# Fitting a helical minibinder to a nicotinamidase-related amidase

This site on a nicotinamidase-related amidase mixes acidic side chains, exposed loop backbone and small nonpolar patches. Covering such a surface means displacing water from polar groups, a cost that new interactions must repay. Here a 92-residue minibinder meets it with its second and third helices.

Target sequence: MNRALLVIDVQESFRARTAIWTTLADPDITEPVNRLVRLARAAGDQVIWVLHTEPGSGNVFDPEQGHVRLMSELDQPSAGEPVLHKTAHNAFTTTPLQQVLTSSGVTELVVCGIRTEQCVETTTRVASDLGYRVSFAVDATTTNPVGGLSAEAVVERTVAVLRDRFARITTVAELEAERETGLAAGTDAGPDAGPDEGPDEGPGTGAAAGPVEGDPAHLAASSA

Starting binder: SEALRREVLRLADELLALLRGLGRRIEAASRAARRSGSREAQDRVHDEQFFLRFRIRAARYFQRVAETSNDPEDLREARQSLRDRIGRVRAL

Predicted starting complex, target first:
């Protein structure tokens, strides 16, 4: 399976000291995103970074204001990982993203970032319409209250709309567990094994340091 | 101030304690959903588990703000956010 991770809009614009940041459902969004980045790199998946811009707006998304840059806590892009700038909500129509994915032979996308129901959802819907299989890593997204809805209600509504129509709804822990199972199944083939062996799995190095998240995630039992 | 920092830490601990209680209720619902075999019940519990994780991560974030920031405005914002979050979890 040829997979790419899309990291959407995890940028300092959301942290420019505004009321928006303190109302986010998850102000520590870089932690689950970094787990996905490490997982993708360990598996040999492509990682693609996307930044939202509104040039000339004078707001926090205007590149001239200095906030259009990845959050500093993120594992930063490595060589060969594209960093794309978009001016639309979806990541495709104002960037070379589809060309990048086609050149790399990508057929599946894992999506994460900010905001759950805006750029992440919009990108998911477009990717599905373009024929990609999409995994929506819901606990690596975050958002704010919108129009009287709590952030939780916004996420719940987004998941209900996307599930099994546009995307598989999954979590960071489920994606980590998926790679551990793949590693166990396919590790004994030599480099020149013949074509009649099963598919070679990527190096799938397993879960990040510790299968338990740095909080009481074991109470959620998400992958057990 | 040191008093403000201690208050933020106390609120974070209070929120985490509430979230442990919520986690126990979700775990009980998870066992019931598995016994039922209902896909809808299992999906609902799955969704509640990630909402719990969001809430725990936010509590931990403001705990770290209290541990690392010397800006009183950061501490006052953390205090207000934690108070609001405690109220929302209590209403669940």
């Amino acid at each position: 399976m040829n997979r790419a991770l899309l990291v959407i809009d995890v940028q300092e614009s959301f942290r420019a000291r505004t009321a928006i940041w303190t109302t986010l459902a998850d102000p520590d969004i870089t932690e689950p995103v970094n787990r996905l980045v490490r997982l993708a790199r360990a598996a040999g998946d492509q990682v693609i970074w996307v930044l939202h811009t509104e040039p000339g707006s004078g707001n926090v998304f205007d590149p001239e204001q200095g906030h259009v840059r990845l959050m500093s806590e993120l594992d930063q892009p490595s060589a060969g990982e594209p960093v794309l700038h978009k001016t639309a909500h979806n990541a495709f129509t104002t960037t070379p993203l589809q060309q990048v994915l086609t050149s790399s032979g990508v057929t599946e996308l894992v999506v994460c970032g900010i905001r759950t129901e805006q750029c992440v959802e919009t990108t998911t819907r477009v990717a599905s319409d373009l024929g990609y299989r999409v995994s929506f890593a819901v606990d690596a997204t975050t958002t704010n209250p919108v129009g009287g809805l709590s952030a939780e209600a916004v996420v719940e509504r987004t998941v209900a709309v996307l599930r099994d129509r546009f995307a598989r709804i999954t979590t960071v822990a489920e994606l980590e567990a998926e790679r551990e199972t793949g590693l166990a199944a396919g590790t004994d083939a030599g480099p020149d094994a013949g074509p009649d062996e099963g598919p070679d799995e990527g190096p799938g190095t397993g879960a990040a340091a510790g299968p338990v998240e740095g909080d009481p995630a074991h109470l959620a039992a998400s992958s057990a | 101030s040191e008093a403000l920092r201690r208050e933020v830490l106390r609120l974070a601990d209070e929120l985490l304690a509430l979230l442990r209680g919520l986690g126990r209720r979700i775990e009980a619902a998870s066992r019931a959903a598995r016994r039922s075999g209902s896909r809808e019940a299992q999906d609902r519990v799955h969704d509640e588990q990630f909402f719990l994780r969001f809430r725990i991560r936010a509590a931990r974030y403001f705990q770290r703000v209290a541990e690392t920031s010397n800006d009183p405005e950061d501490l006052r914002e953390a205090r207000q956010s934690l108070r609001d979050r405690i109220g929302r979890v209590r209403a669940l």

Every structure and binding effect described here is computed rather than measured. Mutations are always in the binder, and each mutant is built on and compared with the incumbent, the best design so far.

## 1. F50→Y + R85→Q

This pair is predicted to destabilize the complex greatly. In the incumbent, F50 on helix 2 rests against target V138, V155 and V159, while R85 on helix 3 hydrogen-bonds to the backbone of target T22 and L24. Burying a hydroxyl or shortening the donor could each be costly, but the mutant has no reliable pose to check.

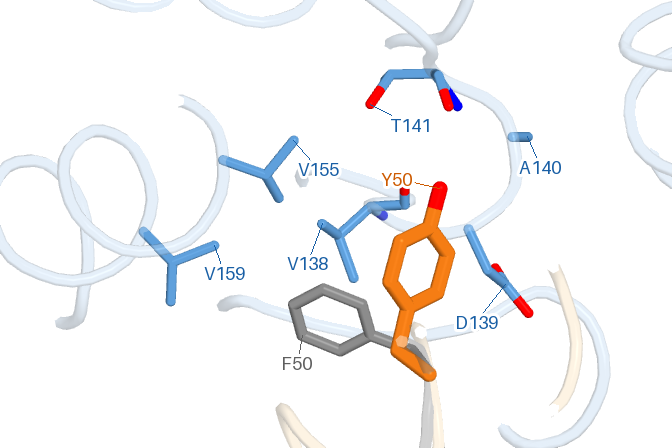
F50→Y overlaid on the incumbent's pose near target V138, V155 and V159, with the old side chain gray, the new orange and the target blue. Here and below, any dashes link polar atoms that lie close in one sampled model; the discussion ignores those that don't recur across predictions.

## 2. R64→E + E77→T

With these mutations, predicted affinity falls. The incumbent's R64 (helix 2) and E77 (helix 3) form salt bridges with target D28 and R17, respectively. The mutant's placement is uncertain, but neither replacement offers the complementary charge, and E64 might repel the aspartate.

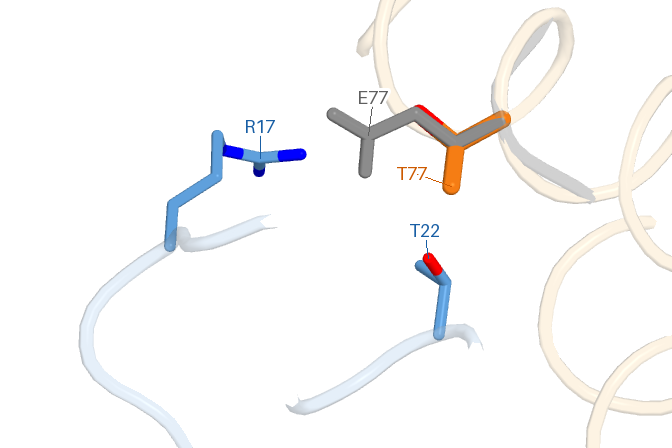
E77→T overlaid on the incumbent's pose beside target R17 and T22.

## 3. R53→L + Y61→R

This helix 2 change hurts predicted binding. R53 normally pairs with target D139, while Y61 hydrogen-bonds to target W21 and lies against P27 and D28. Losing either the charge or the ring may matter, though no dependable structure emerges.

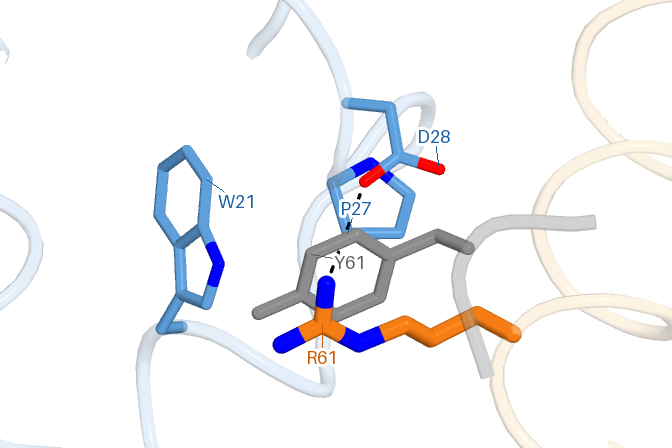
Y61→R with target W21, P27 and D28.

## 4. G23→E + Y61→K

Applied to the incumbent, this pair strongly disfavors modelled binding. G23 on helix 1 has no lasting target contact, and lysine is a poor substitute for the flat Y61 ring. With the pose unresolved, an indirect effect of E23 remains possible too. The starting design stays the incumbent.

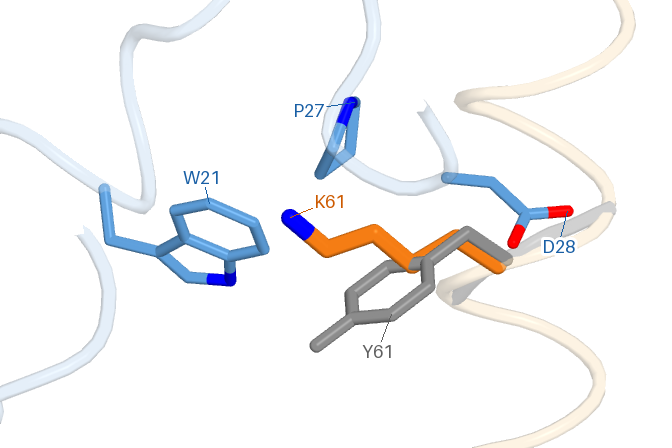
Y61→K overlaid on the incumbent's pose near target W21, P27 and D28.

## 5. D47→T + F51→W

The computed outcome is a much more stable complex, and both mutations carry forward. On helix 2, T47 gives up a salt bridge to target R163 and only grazes the surface. W51 keeps the packing against target E152 and V155 and adds a hydrogen bond to E156, which phenylalanine cannot donate.

That bond may contribute, but neither mutation is tested alone. The binder also shifts, separating H46 from target E174 and F50 from target V155 and V159.

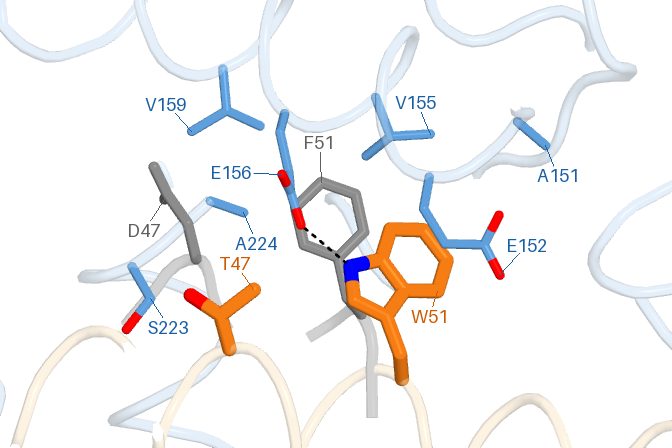
D47→T + F51→W near target E152, V155 and E156.

## 6. F50→I + S81→A

Relative to the new incumbent, predicted affinity drops sharply. Position 50 leaves target V138 and D139 for T171. On helix 3, A81 lacks the hydroxyl that bonded to the backbone of target T22, and in the shifted pose W51 loses its hydrogen bond. Any of these losses could contribute.

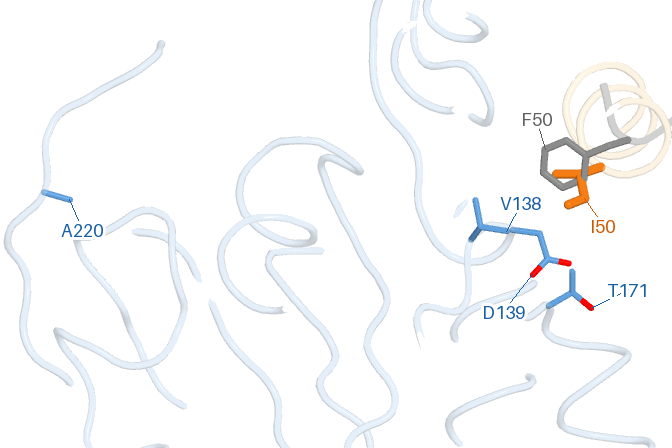
F50→I among target V138, D139 and T171.

## 7. D43→N + F50→I

This change badly hurts predicted binding. D43 on helix 2 only brushes target S223, and N43 finds no steady partner. I50 keeps target V138 but loses D139. The binder moves, breaking the W51 hydrogen bond and the salt bridge from R57 to target D28, so the penalty may be spread across the interface.

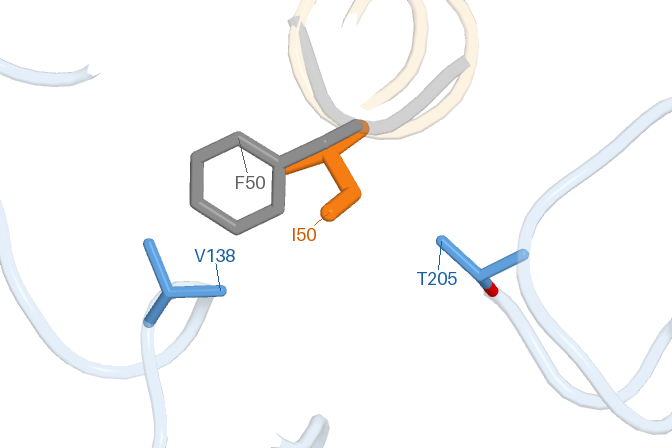
F50→I near target V138, with the old binder overlaid on the new pose.

## 8. F54→K + E77→L

Together these favor modelled binding, and the mutant becomes the incumbent. On helix 2, F54 lay against target D26 and D139. K54 instead forms a salt bridge with the first and a backbone hydrogen bond with the second, a plausible match for this acidic patch. L77 gives up a hydrogen bond to target T18 but still packs against T18 and T22, whose methyl groups suit leucine.

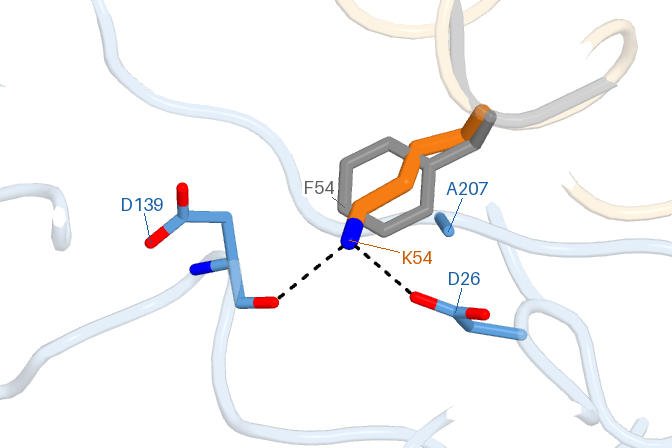
F54→K beside target D26 and D139, with the old binder overlaid on the new pose.

## 9. K54→Y + S81→N

This pair is expected to destabilize the complex severely. Y54 trades the lysine's interactions for packing against target A25 and D26 and hydrogen bonds to T141 and T142. N81 still bonds to the backbone of target T22. The new contacts apparently fail to compensate, though they do not explain so large a decline.

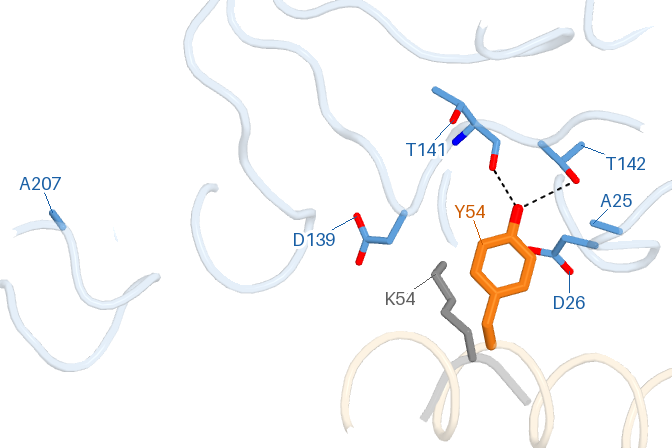
K54→Y among target A25, D26, D139, T141 and T142.

## 10. D74→H + R88→F

Consider these two helix 3 mutations: predicted affinity is lowered. Neither original residue holds a steady target contact. H74 now skims target W21, F88 meets target S150, and binder V65 also reaches W21. These added contacts leave the setback unexplained.

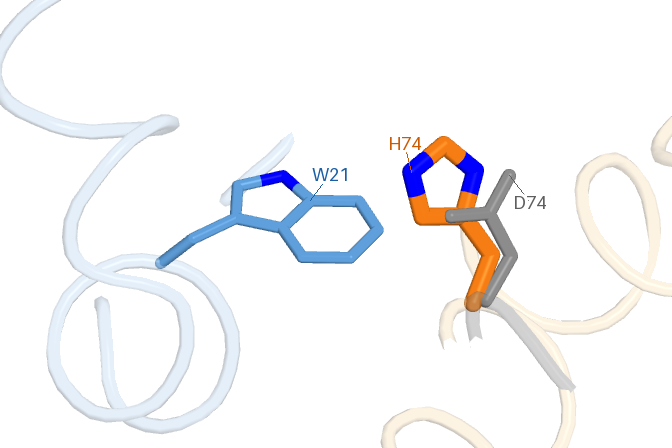
D74→H near target W21, with the old binder overlaid on the new pose.

## 11. F50→I + W51→L

This change is roughly neutral for predicted binding, so the incumbent stays. I50 exchanges target D139 for V138 and T171. L51 retains target E152 and V155 without the E156 hydrogen bond. As the pose shifts, K54 loses its polar bonds while D43 gains a salt bridge to target R163, perhaps balancing the losses. The effect of I50 seems to depend on its neighbors.

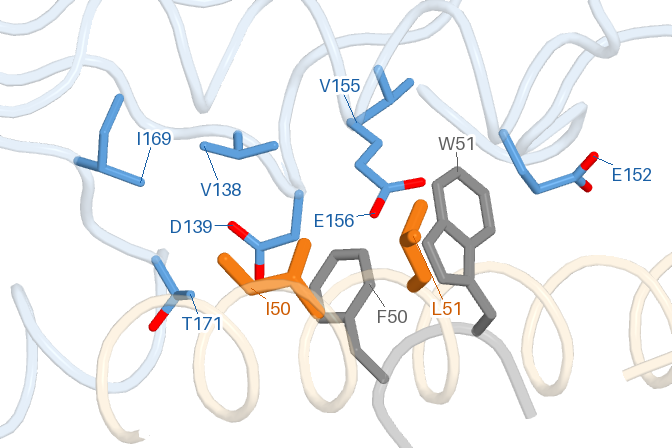
F50→I + W51→L near target V138, E152, V155 and T171.

## 12. W51→L + R64→K

Applied to the incumbent, these disfavor computed binding. L51 again keeps its packing without the hydrogen bond, D43 gains target R163, and K54 loses its polar bonds. This time position 64 also loses its salt bridge to target D28, suggesting that lysine cannot match arginine's reach and broad charged tip.

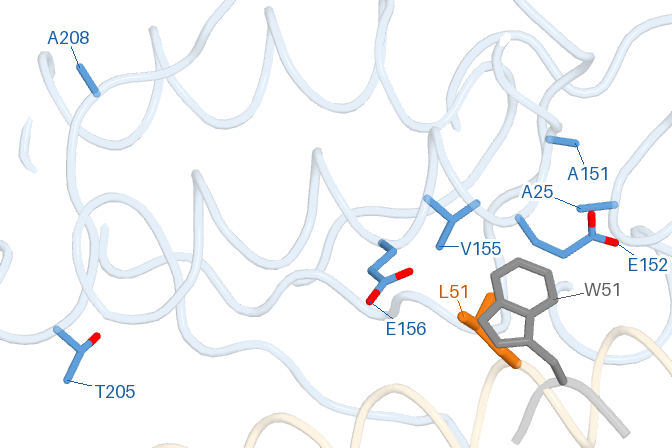
W51→L beside target E152, V155 and E156.

## 13. R57→E + Y61→H

The predicted result is a far less stable complex. R57 on helix 2 bridges target D26, D28 and E31, so glutamate there would probably face repulsion. Histidine may also cover target W21, P27 and D28 less well than Y61 does. Both readings are tentative because the mutant cannot be placed reliably.

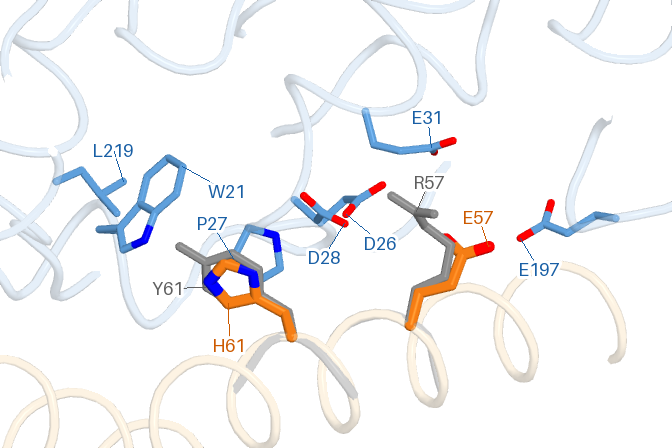
R57→E + Y61→H overlaid on the incumbent's pose near target W21, D26, D28 and E31.

## 14. K54→L + L77→H

With this pair, modelled affinity declines. L54 loses the lysine's bonds and scarcely reaches target D26. H77 leaves target T18, keeps T22 and hydrogen-bonds to W21. The accompanying shift costs R57 its salt bridge to target D28, so the losses plausibly outweigh the new bond.

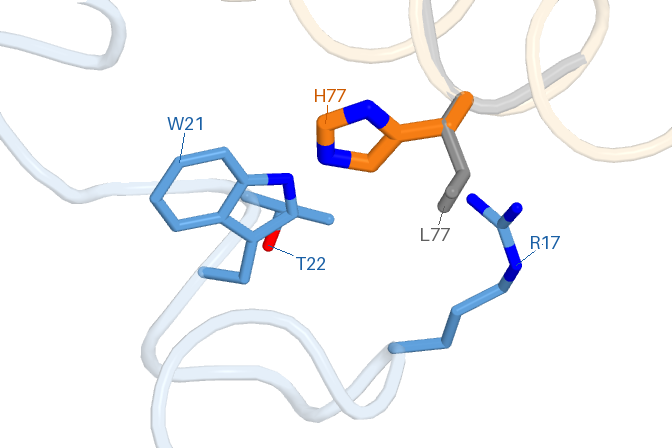
L77→H near target W21 and T22, with the old binder overlaid on the new pose.

## 15. W51→L + K54→I

This change helps predicted binding, and both mutations are kept. L51 holds target E152 and V155 but drops the E156 bond, while I54 replaces polar bonds with packing against target A25 and D139. D43 gains its salt bridge to target R163, despite approaching the like charge of D164.

K54 lost its polar bonds in both earlier L51 mutants, so a nonpolar residue may suit position 54 better alongside L51.

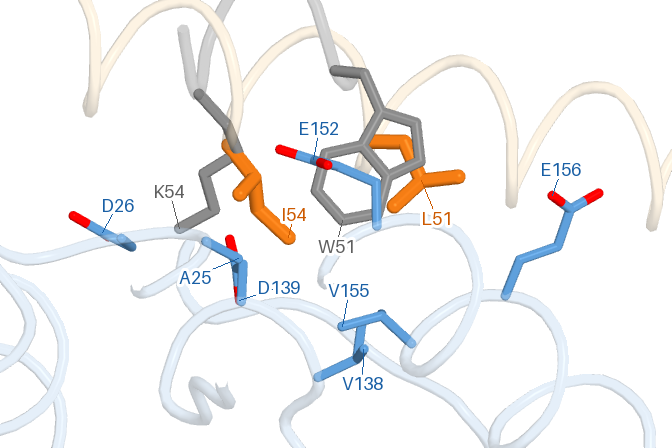
W51→L + K54→I near target A25, D139, E152 and V155.

## 16. R53→P + L77→V

On the new incumbent, these strongly disfavor predicted binding. R53 only grazed target T171, and P53 has no steady contact, but proline lacks a backbone NH and may distort helix 2. The shorter V77 keeps target T22 while losing T18 and A19. R57 also loses both its bonds to target D28.

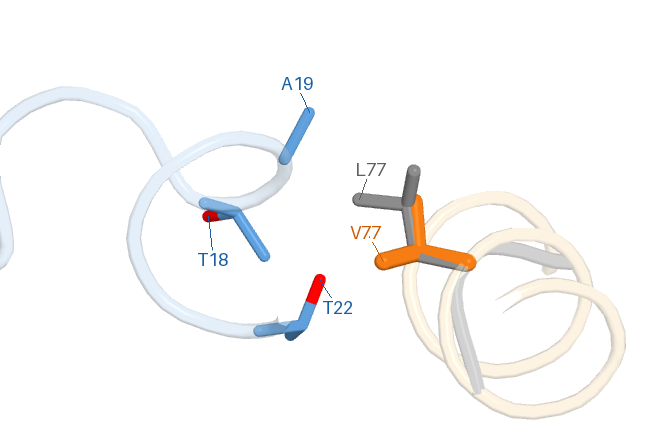
L77→V near target T18, A19 and T22, with the old binder overlaid on the new pose.

## What this target wants

The best design is mutant 15, which differs from the start by D47→T + F51→L + F54→I + E77→L. Its interface is modelled confidently, and its predicted binding is far better than the starting design's.

Final binder: SEALRREVLRLADELLALLRGLGRRIEAASRAARRSGSREAQDRVHTEQFLLRIRIRAARYFQRVAETSNDPEDLRLARQSLRDRIGRVRAL

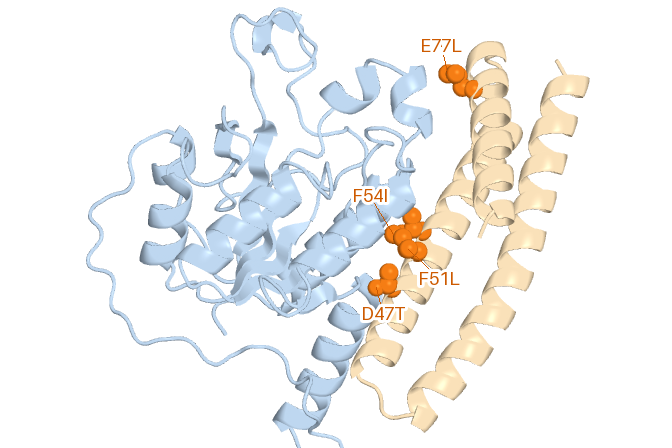
The final complex, with the target pale blue, the binder pale orange and side chains that differ from the start as orange spheres.

The predictions favor arginines facing the target's acids: R57 at D26, D28 and E31, R64 at D28, and R55 at E152. Binder Y61 and F62 cover target P27, while binder S81 and R85 donate hydrogen bonds to the backbone around target T22.

Elsewhere they favor fitted nonpolar side chains: F50 against target V138 and V159, L51 against target V155, I54 against target A25, and L77 along target T18, A19 and T22. Positions 51 and 54 appear coupled, with leucine and isoleucine ranking above tryptophan and lysine. Binder D43, H46 and T47 complete the interface around target R163.

The predictions argue against reversing the charge at binder positions 57 or 64, replacing Y61 with a basic residue, or putting proline in helix 2, and isoleucine at 50 never accompanies a gain. Because every mutant carries two mutations, these single-position preferences remain inferences.